The target is a 4-vinyl reductase 4VR domain-containing protein from Chloroflexota.

Target sequence: MSEIVSEPQATAKAFRTFLLGLDDVIGAHGTAMLLRRAGIAQYIGNYPPSTEERNGYLLRYFSRVILEMFDIYGAMGARAIMQRVGRAQASRGLEESASLVIFARAAMKLMPIQQRVAMVLERSGRALQDQIDVVVRTSKNQDHFFVEMQHCPYCIDWKHTAPVCFAMIGFLHRVLQRATGGTETIEEIECCAQGAAVCKYRITLNPE

Starting nanobody, numbered sequentially along the chain: EVQLVESGGGLVQAGGSLRLSCVASGITISDHWMAWYRQPPGNERDWVATIWGDSANYADSVKGRFTVSRDNAKNTLYLQMNSLEPEDTATYYCWDFDYDIWGQGTLVTVSS

Folding the sequences together gives this model.
């Protein structure tokens, strides 16, 4: 009732992009199986439009699909698939979102790598906040960059002994690709599924 | 029409100071990522400074001497340049990350 109305949501476009990302990795048949198991079979053959409206596309739908993926493919299989899905989500976002297409701009290549990474992470966080009901904060110290997410769609309403947000790791690798050449290491060091207040990702730039 | 116009360049002696302005029209820059670049005569364009939110970053060659800031009421980006040296001679450009647009540039010449 009031709890359902106040639940965190995604835009139609963001949920569509997640479903298309699944299709890219496991095919439409595999996605349909996950949607049935997650109790949202109404989306089979009826993906949301590419629009900005928040019309009941709940964040727990994302985590429920991923939980069913763990059941079907096991932990190691789900990890591998989820990272690929996150990369596919980022690729589709880079093609379809004006906010993310800017990472290819020639002026960015004139900057040092540290500055490029900071800009990509901040802009990616803003794009995520525009499309899903999350709070994203970026920060850095001398050795690492950090991304923190509150209300992470990949682990909301889920409990686990280890971090589970592998799709976000894949997403971050993909958006950073032009800035770093793909040499960074990304680790989820805090996860809401473990009881943390936020999901926190540590990004380490490796020497080229 | 979206436009950036730099001003404040000129001839200055080494050790001197200048303040460059970049006035934006057709857009509001208050929360944009903005940057200054410079192109020394006969050379490629180099990054100088970036400002975003409450943060600013600087190239090593200008750190401690240059300060980037913005005045939201005037929709203007500034570059305060102190302790100028002959190697700071360049055409200075402002760039808006969000719109991917450049100004026309303003020439700074630092004499020895």
């Amino acid at each position: 009732m009031s709890e359902i109305v106040s639940e965190p949501q995604a835009t139609a476009k963001a949920f569509r992009t997640f479903l298309l990302g699944l299709d890219d990795v496991i095919g439409a048949h595999g996605t349909a199986m996950l949607l049935r198991r997650a109790g949202i079979a109404q989306y089979i053959g009826n993906y949301p439009p590419s629009t900005e409206e928040r019309n009941g596309y709940l964040l727990r739908y994302f985590s429920r699909v991923i939980l069913e993926m763990f059941d079907i493919y096991g932990a190691m299989g789900a990890r591998a698939i989820m990272q690929r899905v996150g990369r596919a989500q980022a690729s589709r976002g880079l093609e379809e979102s004006a906010s993310l297409v800017i990472f290819a701009r020639a002026a960015m290549k004139l900057m040092p790598i540290q500055q490029r990474v900071a800009m990509v992470l901040e802009r990616s966080g803003r794009a995520l906040q525009d499309q899903i009901d999350v709070v994203v904060r970026t920060s850095k110290n001398q050795d690492h960059f950090f991304v923190e997410m509150q209300h992470c769609p990949y682990c909301i309403d889920w409990k686990h002994t280890a971090p589970v947000c592998f799709a976000m790791i894949g997403f971050l690798h993909r958006v950073l690709q032009r800035a770093t050449g793909g040499t960074e290491t990304i680790e989820e060091i805090e996860c809401c599924a473990q009881g943390a207040a936020v999901c926190k990702y540590r990004i380490t730039l490796n020497p080229e | 029409e979206v436009q950036l116009v730099e001003s404040g360049g000129g001839l200055v002696q080494a050790g001197g100071s200048l303040r460059l302005s970049c006035v934006a029209s057709g857009i509001t820059i208050s929360d944009h990522w903005m940057a200054w670049y410079r192109q020394p005569p006969g050379n490629e364009r180099d990054w100088v400074a970036t400002i975003w939110g409450d943060s600013a970053n600087y190239a090593d060659s200008v750190k401690g001497r240059f300060t980037v800031s913005r005045d939201n009421a005037k929709n203007t980006l500034y570059l305060q340049m102190n302790s100028l040296e002959p190697e700071d001679t360049a055409t200075y450009y402002c760039w808006d990350f969000d719109y991917d647009i450049w100004g026309q540039g303003t020439l700074v010449t630092v004499s020895s």

Every structure and binding outcome here comes from computation, not from measurement.

Trial 1. How does D98Q affect binding to the target?

Prediction: Binding is about the same, so the starting design stays. D98 in CDR3 forms a salt bridge with target R123, whereas neutral glutamine only grazes R123 and I102. Binder R45 gains contact with target L110. The salt bridge appears dispensable at this stage.

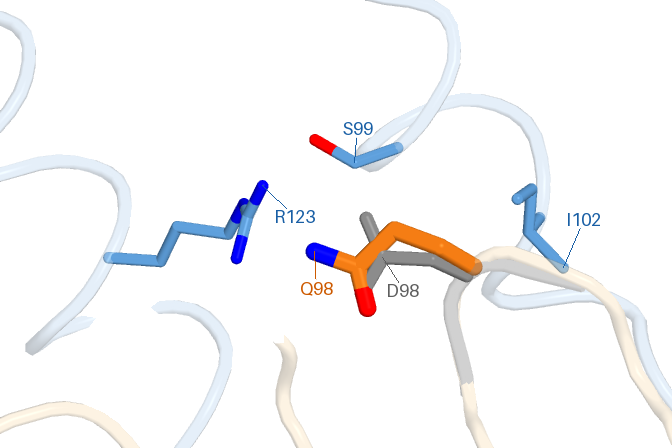
D98Q near target S99, I102 and R123, with the old binder overlaid on the new pose, the old side chain gray, the new one orange and target residues blue. Only one of the repeated predictions is pictured each time, with dashes for its possible hydrogen bonds; the text counts only contacts that most of the models share.

Trial 2. Does the W33V variant gain or lose affinity relative to the best design so far?

Prediction: It loses affinity and is dropped. W33 in CDR1 lies against target A118, M119 and E122 and hydrogen-bonds to E122. The valine variant cannot be placed reliably, perhaps because so short a side chain cannot cover this helical surface.

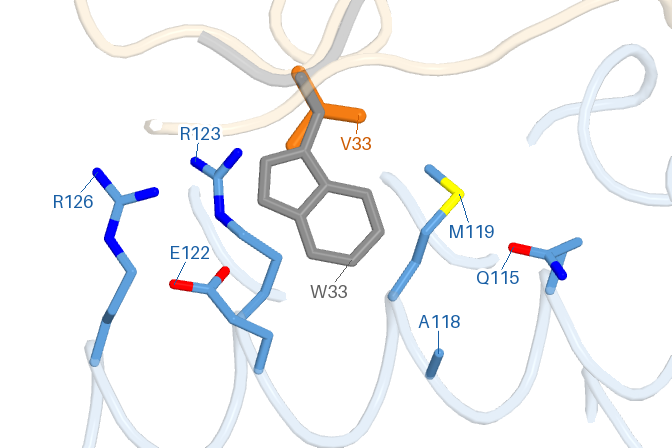
W33V with target A118, M119 and E122.

Trial 3. Would W33F hurt the binder's grip on the target?

Prediction: No, binding should hold roughly steady, and the edit is not kept. Phenylalanine still rests on target M119 and E122 but gives up the A118 contact and the hydrogen bond. Taken with the valine result, this suggests that an aromatic surface matters more here than that bond.

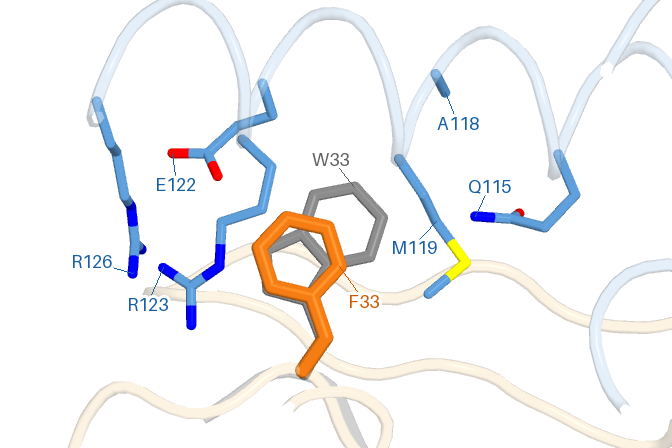
W33F with target A118, M119 and E122.

Trial 4. Would M34T/F97Y/Y99I strengthen the binder's grip?

Prediction: Yes, it strengthens binding and becomes the best design so far. In CDR3, Y97 retains phenylalanine's contacts with target I102, M108 and M119 and its backbone hydrogen bond to R105, while exchanging R123 for M111. Binder D98 adds a backbone hydrogen bond to R105. Position 34 in CDR1 has no stable target contact before or after, and position 99 only brushes R105. An aromatic ring among flexible methionines is a plausible fit, but no edit can be credited alone.

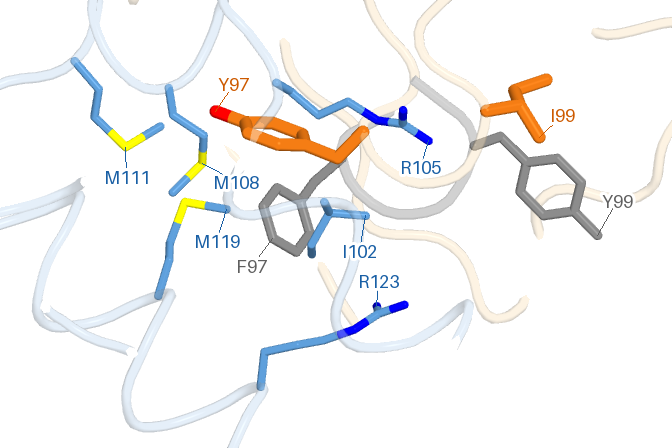
F97Y and Y99I with target I102, R105, M108, M111 and M119.

Trial 5. Does W33L/T50M/D100Y compromise recognition of the target?

Prediction: Yes, severely, and the variant is discarded. Beforehand, W33 covers target M119, E122 and R123, T50 in CDR2 skims M111, and D100 in CDR3 makes a salt bridge with R105. No dependable pose emerges afterwards. Losing the ring at 33 or the charge at 100 could each contribute.

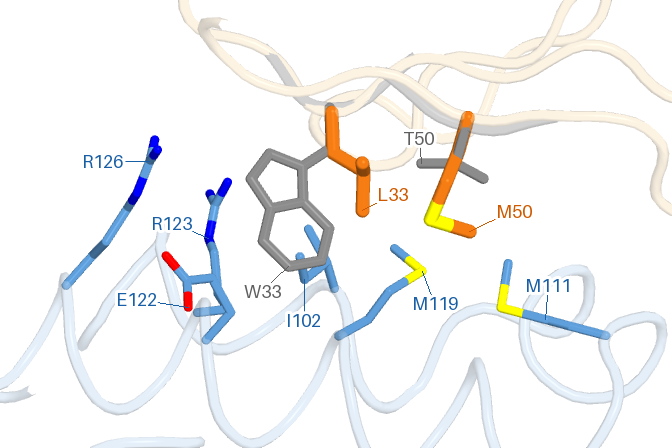
W33L and T50M near target M111, M119, E122 and R123, with the variant overlaid on the earlier design's pose.

Trial 6. Does D100N push the binder's affinity up or down?

Prediction: Far down, so D100 stays. Aspartate sits against target R105, a loop residue, and pairs with its positive charge. Asparagine is similar in size but neutral, and the variant has no reliable pose. This points to the negative charge as the important feature.

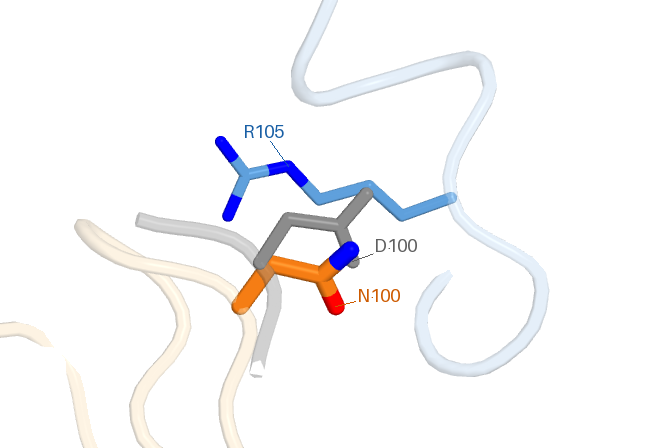
D100N with target R105.

Trial 7. What effect does N57S/W95Y/D98E have on binding?

Prediction: Binding improves greatly, making this the best design so far. In CDR2, S57 hydrogen-bonds to target Q115, which asparagine only grazed. In CDR3, Y95 keeps tryptophan's contact with A107 but leaves R105, while the longer E98 preserves both the R123 salt bridge and the backbone hydrogen bond to R105. Binder D100 still touches R105 but loses its salt bridge. The new hydrogen bond may help, though the gain belongs to the edits as a group.

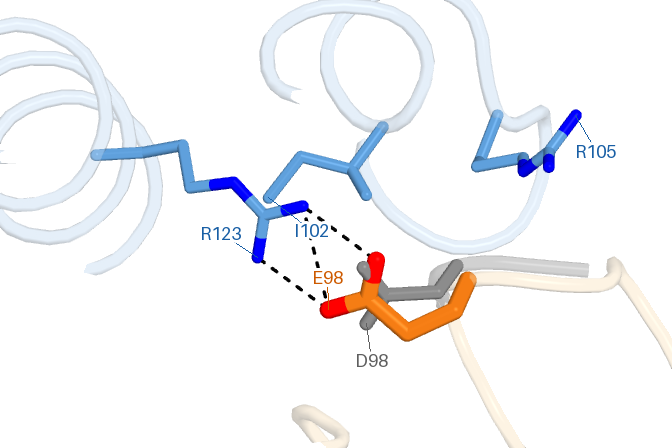
D98E with target I102, R105 and R123.

Trial 8. Is affinity gained or lost with W52R/S57L/D100Y?

Prediction: Much is lost, and the edits are dropped. They replace W52 in CDR2, which leans on target E122, along with S57, bonded to Q115, and D100, beside R105. The resulting pose is too uncertain to interpret. Leucine cannot make serine's side-chain hydrogen bond and tyrosine lacks aspartate's charge, so several causes are possible.

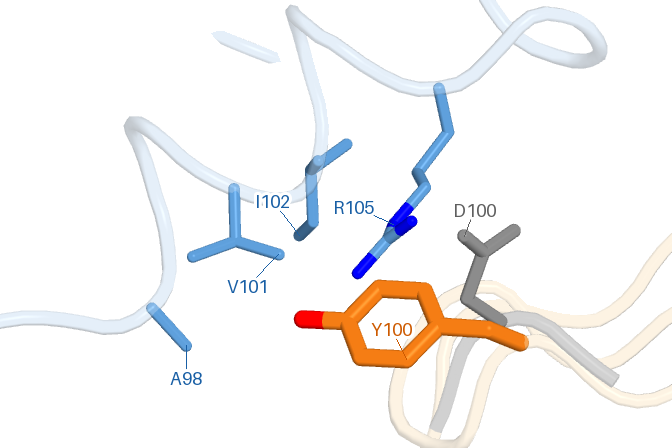
D100Y with target A98, V101, I102 and R105.

Trial 9. Would I29L weaken the binder's hold?

Prediction: No, binding should barely change, and I29 stays. Neither isoleucine nor leucine at this CDR1 position makes lasting contact with the target, so exchanging these similar hydrophobic side chains probably leaves the interface undisturbed.

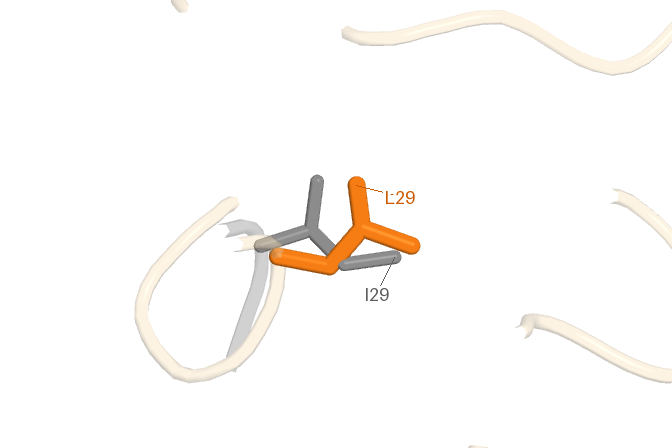
I29L, with no target residue close enough to draw.

Trial 10. Would S55T tighten the binder's grip?

Prediction: No, binding stays roughly where it was, and the edit is not adopted. Threonine adds a methyl group to this small polar CDR2 residue, but neither version engages the target consistently.

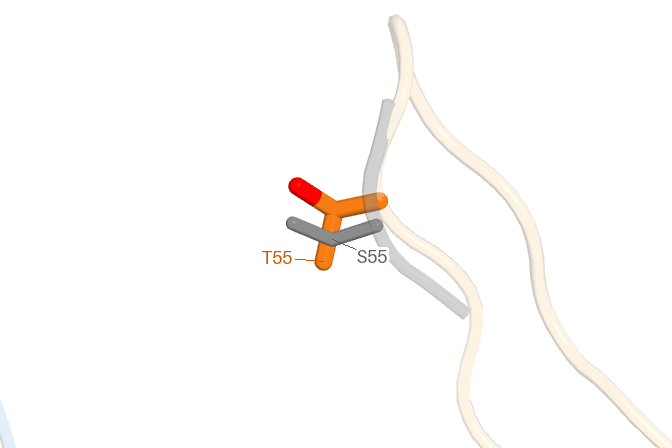
S55T, with no target residue in drawing range.

Trial 11. Does D31E/Y97R/D100N impair recognition of the target?

Prediction: Yes, recognition suffers badly, and the variant is set aside. D31 in CDR1 has no regular target contact, but Y97 nestles among target I102, M108, M111 and M119, and D100 adjoins R105. The variant cannot be positioned with confidence. Arginine seems ill suited to that hydrophobic patch, although D100N alone was already very damaging in an earlier design.

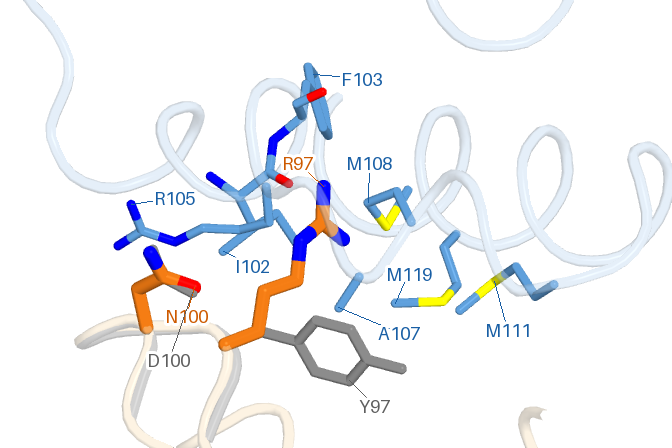
Y97R and D100N near target I102, R105, M108, M111 and M119, with the variant overlaid on the earlier design's pose.

Trial 12. Which way does A56I move affinity?

Prediction: Up, and this becomes the best design so far. Position 56 in CDR2 has no stable target contact as either alanine or isoleucine, yet binder W52 gains contact with target A118 and M119. The bulkier, branched side chain may act indirectly, shaping the loop so that W52 settles against the helix.

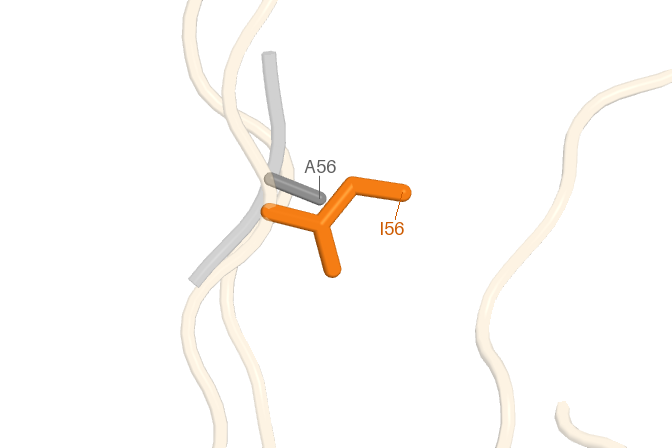
A56I, with no target residue near enough to show.

Trial 13. How does W33F/S57N/Y95W affect binding?

Prediction: Binding suffers greatly, and none of the edits is kept. W33 now spans target I102, M119, E122, R123 and R126, whereas F33 reaches only M119. N57 hydrogen-bonds to target Q115 and K140, and W95 adds R105 and M119 to its A107 contact. However, binder T50 loses M119, and W52 leaves A118 and M119 while gaining R126. The new contacts apparently cannot offset the lost packing, and W33F may be less tolerable than it was at the start.

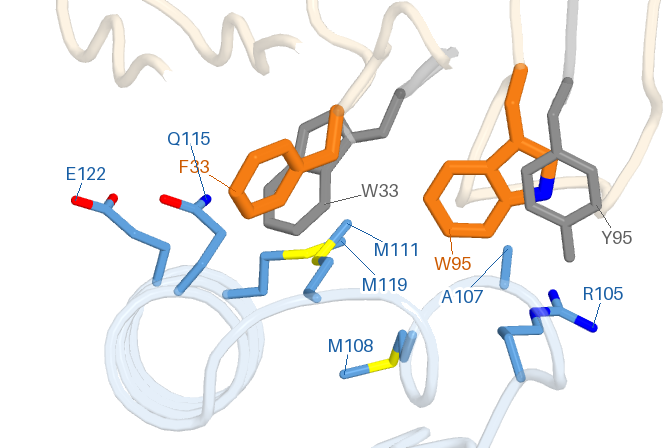
W33F and Y95W with target R105, A107, M119 and E122.

Trial 14. Does the W52H/Y95E/D100R variant gain or lose affinity?

Prediction: It loses a great deal and is discarded, with no trustworthy pose to inspect. Histidine offers less surface than W52 to target A118, M119 and E122. Glutamate brings a charge to where Y95 meets nonpolar A107, and arginine at 100 could repel target R105. Any of these might contribute.

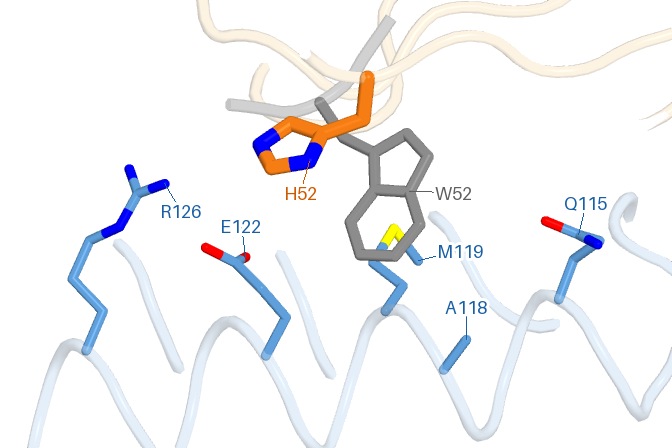
W52H with target A118, M119 and E122.

Trial 15. Would W33D hurt the binder's grip?

Prediction: Yes, it would weaken binding, so W33 stays. Aspartate forms salt bridges with target R123 and R126 and still touches M119, but it loses I102 and sits near the like charge of E122. The ion pairs seem a poor exchange for a broad aromatic surface.

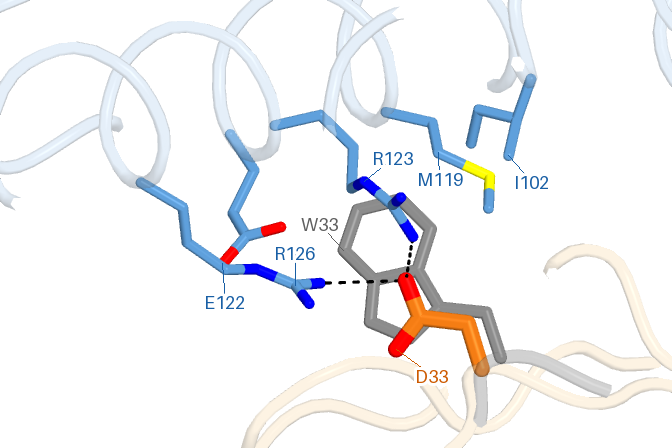
W33D with target I102, M119, E122, R123 and R126.

Trial 16. Would S57N/I99K/D100A strengthen the binder's hold?

Prediction: No, it weakens the hold considerably and is dropped. N57 touches target Q115 without serine's hydrogen bond. K99 only brushes R105, as isoleucine did, and A100 still contacts R105. Elsewhere, binder W33 loses R126, and W52 loses A118 and M119. Adding a positive charge and removing a negative one near R105 may be unfavorable, though neither edit is isolated.

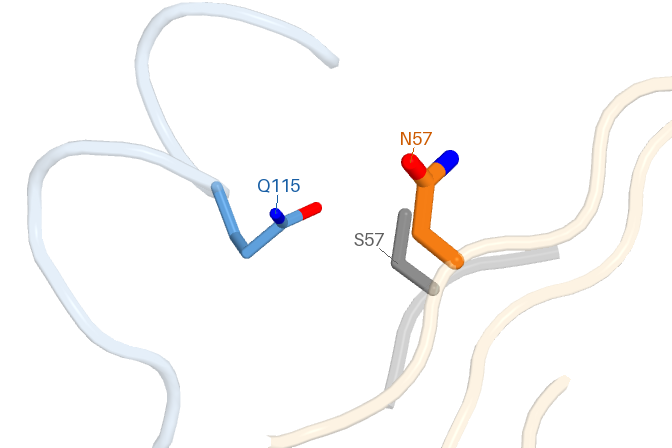
S57N with target Q115.

Trial 17. Does W33F/Y95W/I99K compromise recognition?

Prediction: Yes, heavily, and the best design so far stands. F33 again retains only target M119, W95 extends from A107 to R105 and M108, and K99 loses the faint R105 contact. Binder W52 shifts from A118 and M119 toward R123 and R126, and Y97 loses M111. The resemblance to trial 13 suggests that W33F and Y95W together unsettle the aromatic packing, without showing which matters more.

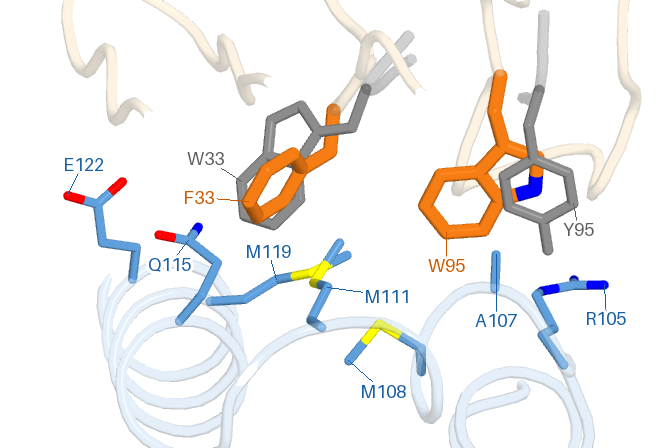
W33F and Y95W with target R105, A107, M108 and M119.

Trial 18. Does E98L raise or lower affinity?

Prediction: It lowers it sharply, so E98 stays. Leucine keeps the backbone hydrogen bond to target R105 and meets I102, but forfeits the R123 salt bridge. Binder W33 gains target F103 while losing E122 and R126, and T50 loses M119. Since neutral glutamine was tolerated at 98 in the starting design, the cause may be lost polarity or disturbed packing as well as lost charge.

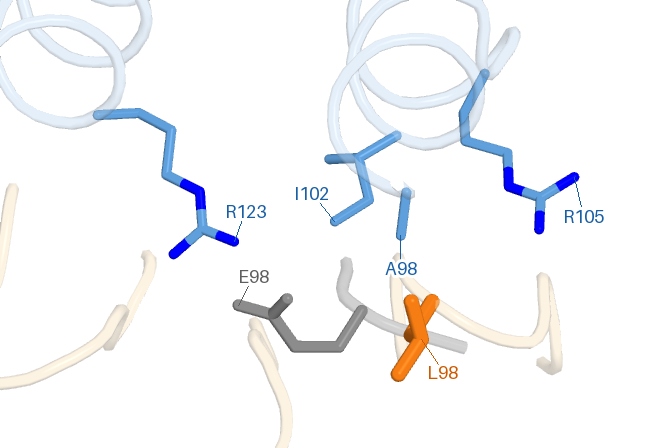
E98L with target I102, R105 and R123.

The best design overall comes from trial 12 and carries M34T/A56I/N57S/W95Y/F97Y/D98E/Y99I. It is predicted to bind far better than the starting nanobody, and its interface is modelled with confidence.

Final sequence: EVQLVESGGGLVQAGGSLRLSCVASGITISDHWTAWYRQPPGNERDWVATIWGDSISYADSVKGRFTVSRDNAKNTLYLQMNSLEPEDTATYYCYDYEIDIWGQGTLVTVSS

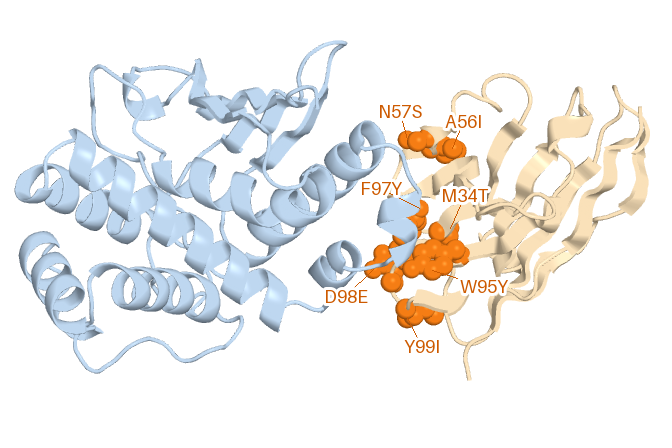
The whole final complex, with the target pale blue, the binder pale orange and side chains that differ from the start shown as orange spheres.

For this target, the predictions favor aromatic side chains over a largely helical, methionine-rich surface, with acidic residues beside the bordering arginines. Binder W33 and W52 cover the helix around target M119 and E122, T50 also touches M119, and Y97 fills the patch formed by I102, M108, M111 and M119. Y95 meets target A107. Framework residues Y37, W47 and W102, never edited, extend the interface across target A107, L110, M111, P112 and Q115.

Among polar positions, the predictions favor aspartate at binder 100 beside target R105, glutamate at 98 paired with R123, and serine at 57 bonded to Q115, although E98 and S57 arrived together with Y95. Isoleucine at 56 appears to help indirectly, while conservative edits at 29 and 55 make little difference.

They argue against small or acidic residues at 33, leucine at 98, and combining F33 with W95. Above all, they favor keeping D100, since every variant that replaces it is predicted to bind far worse, whether or not the preceding design shows its salt bridge.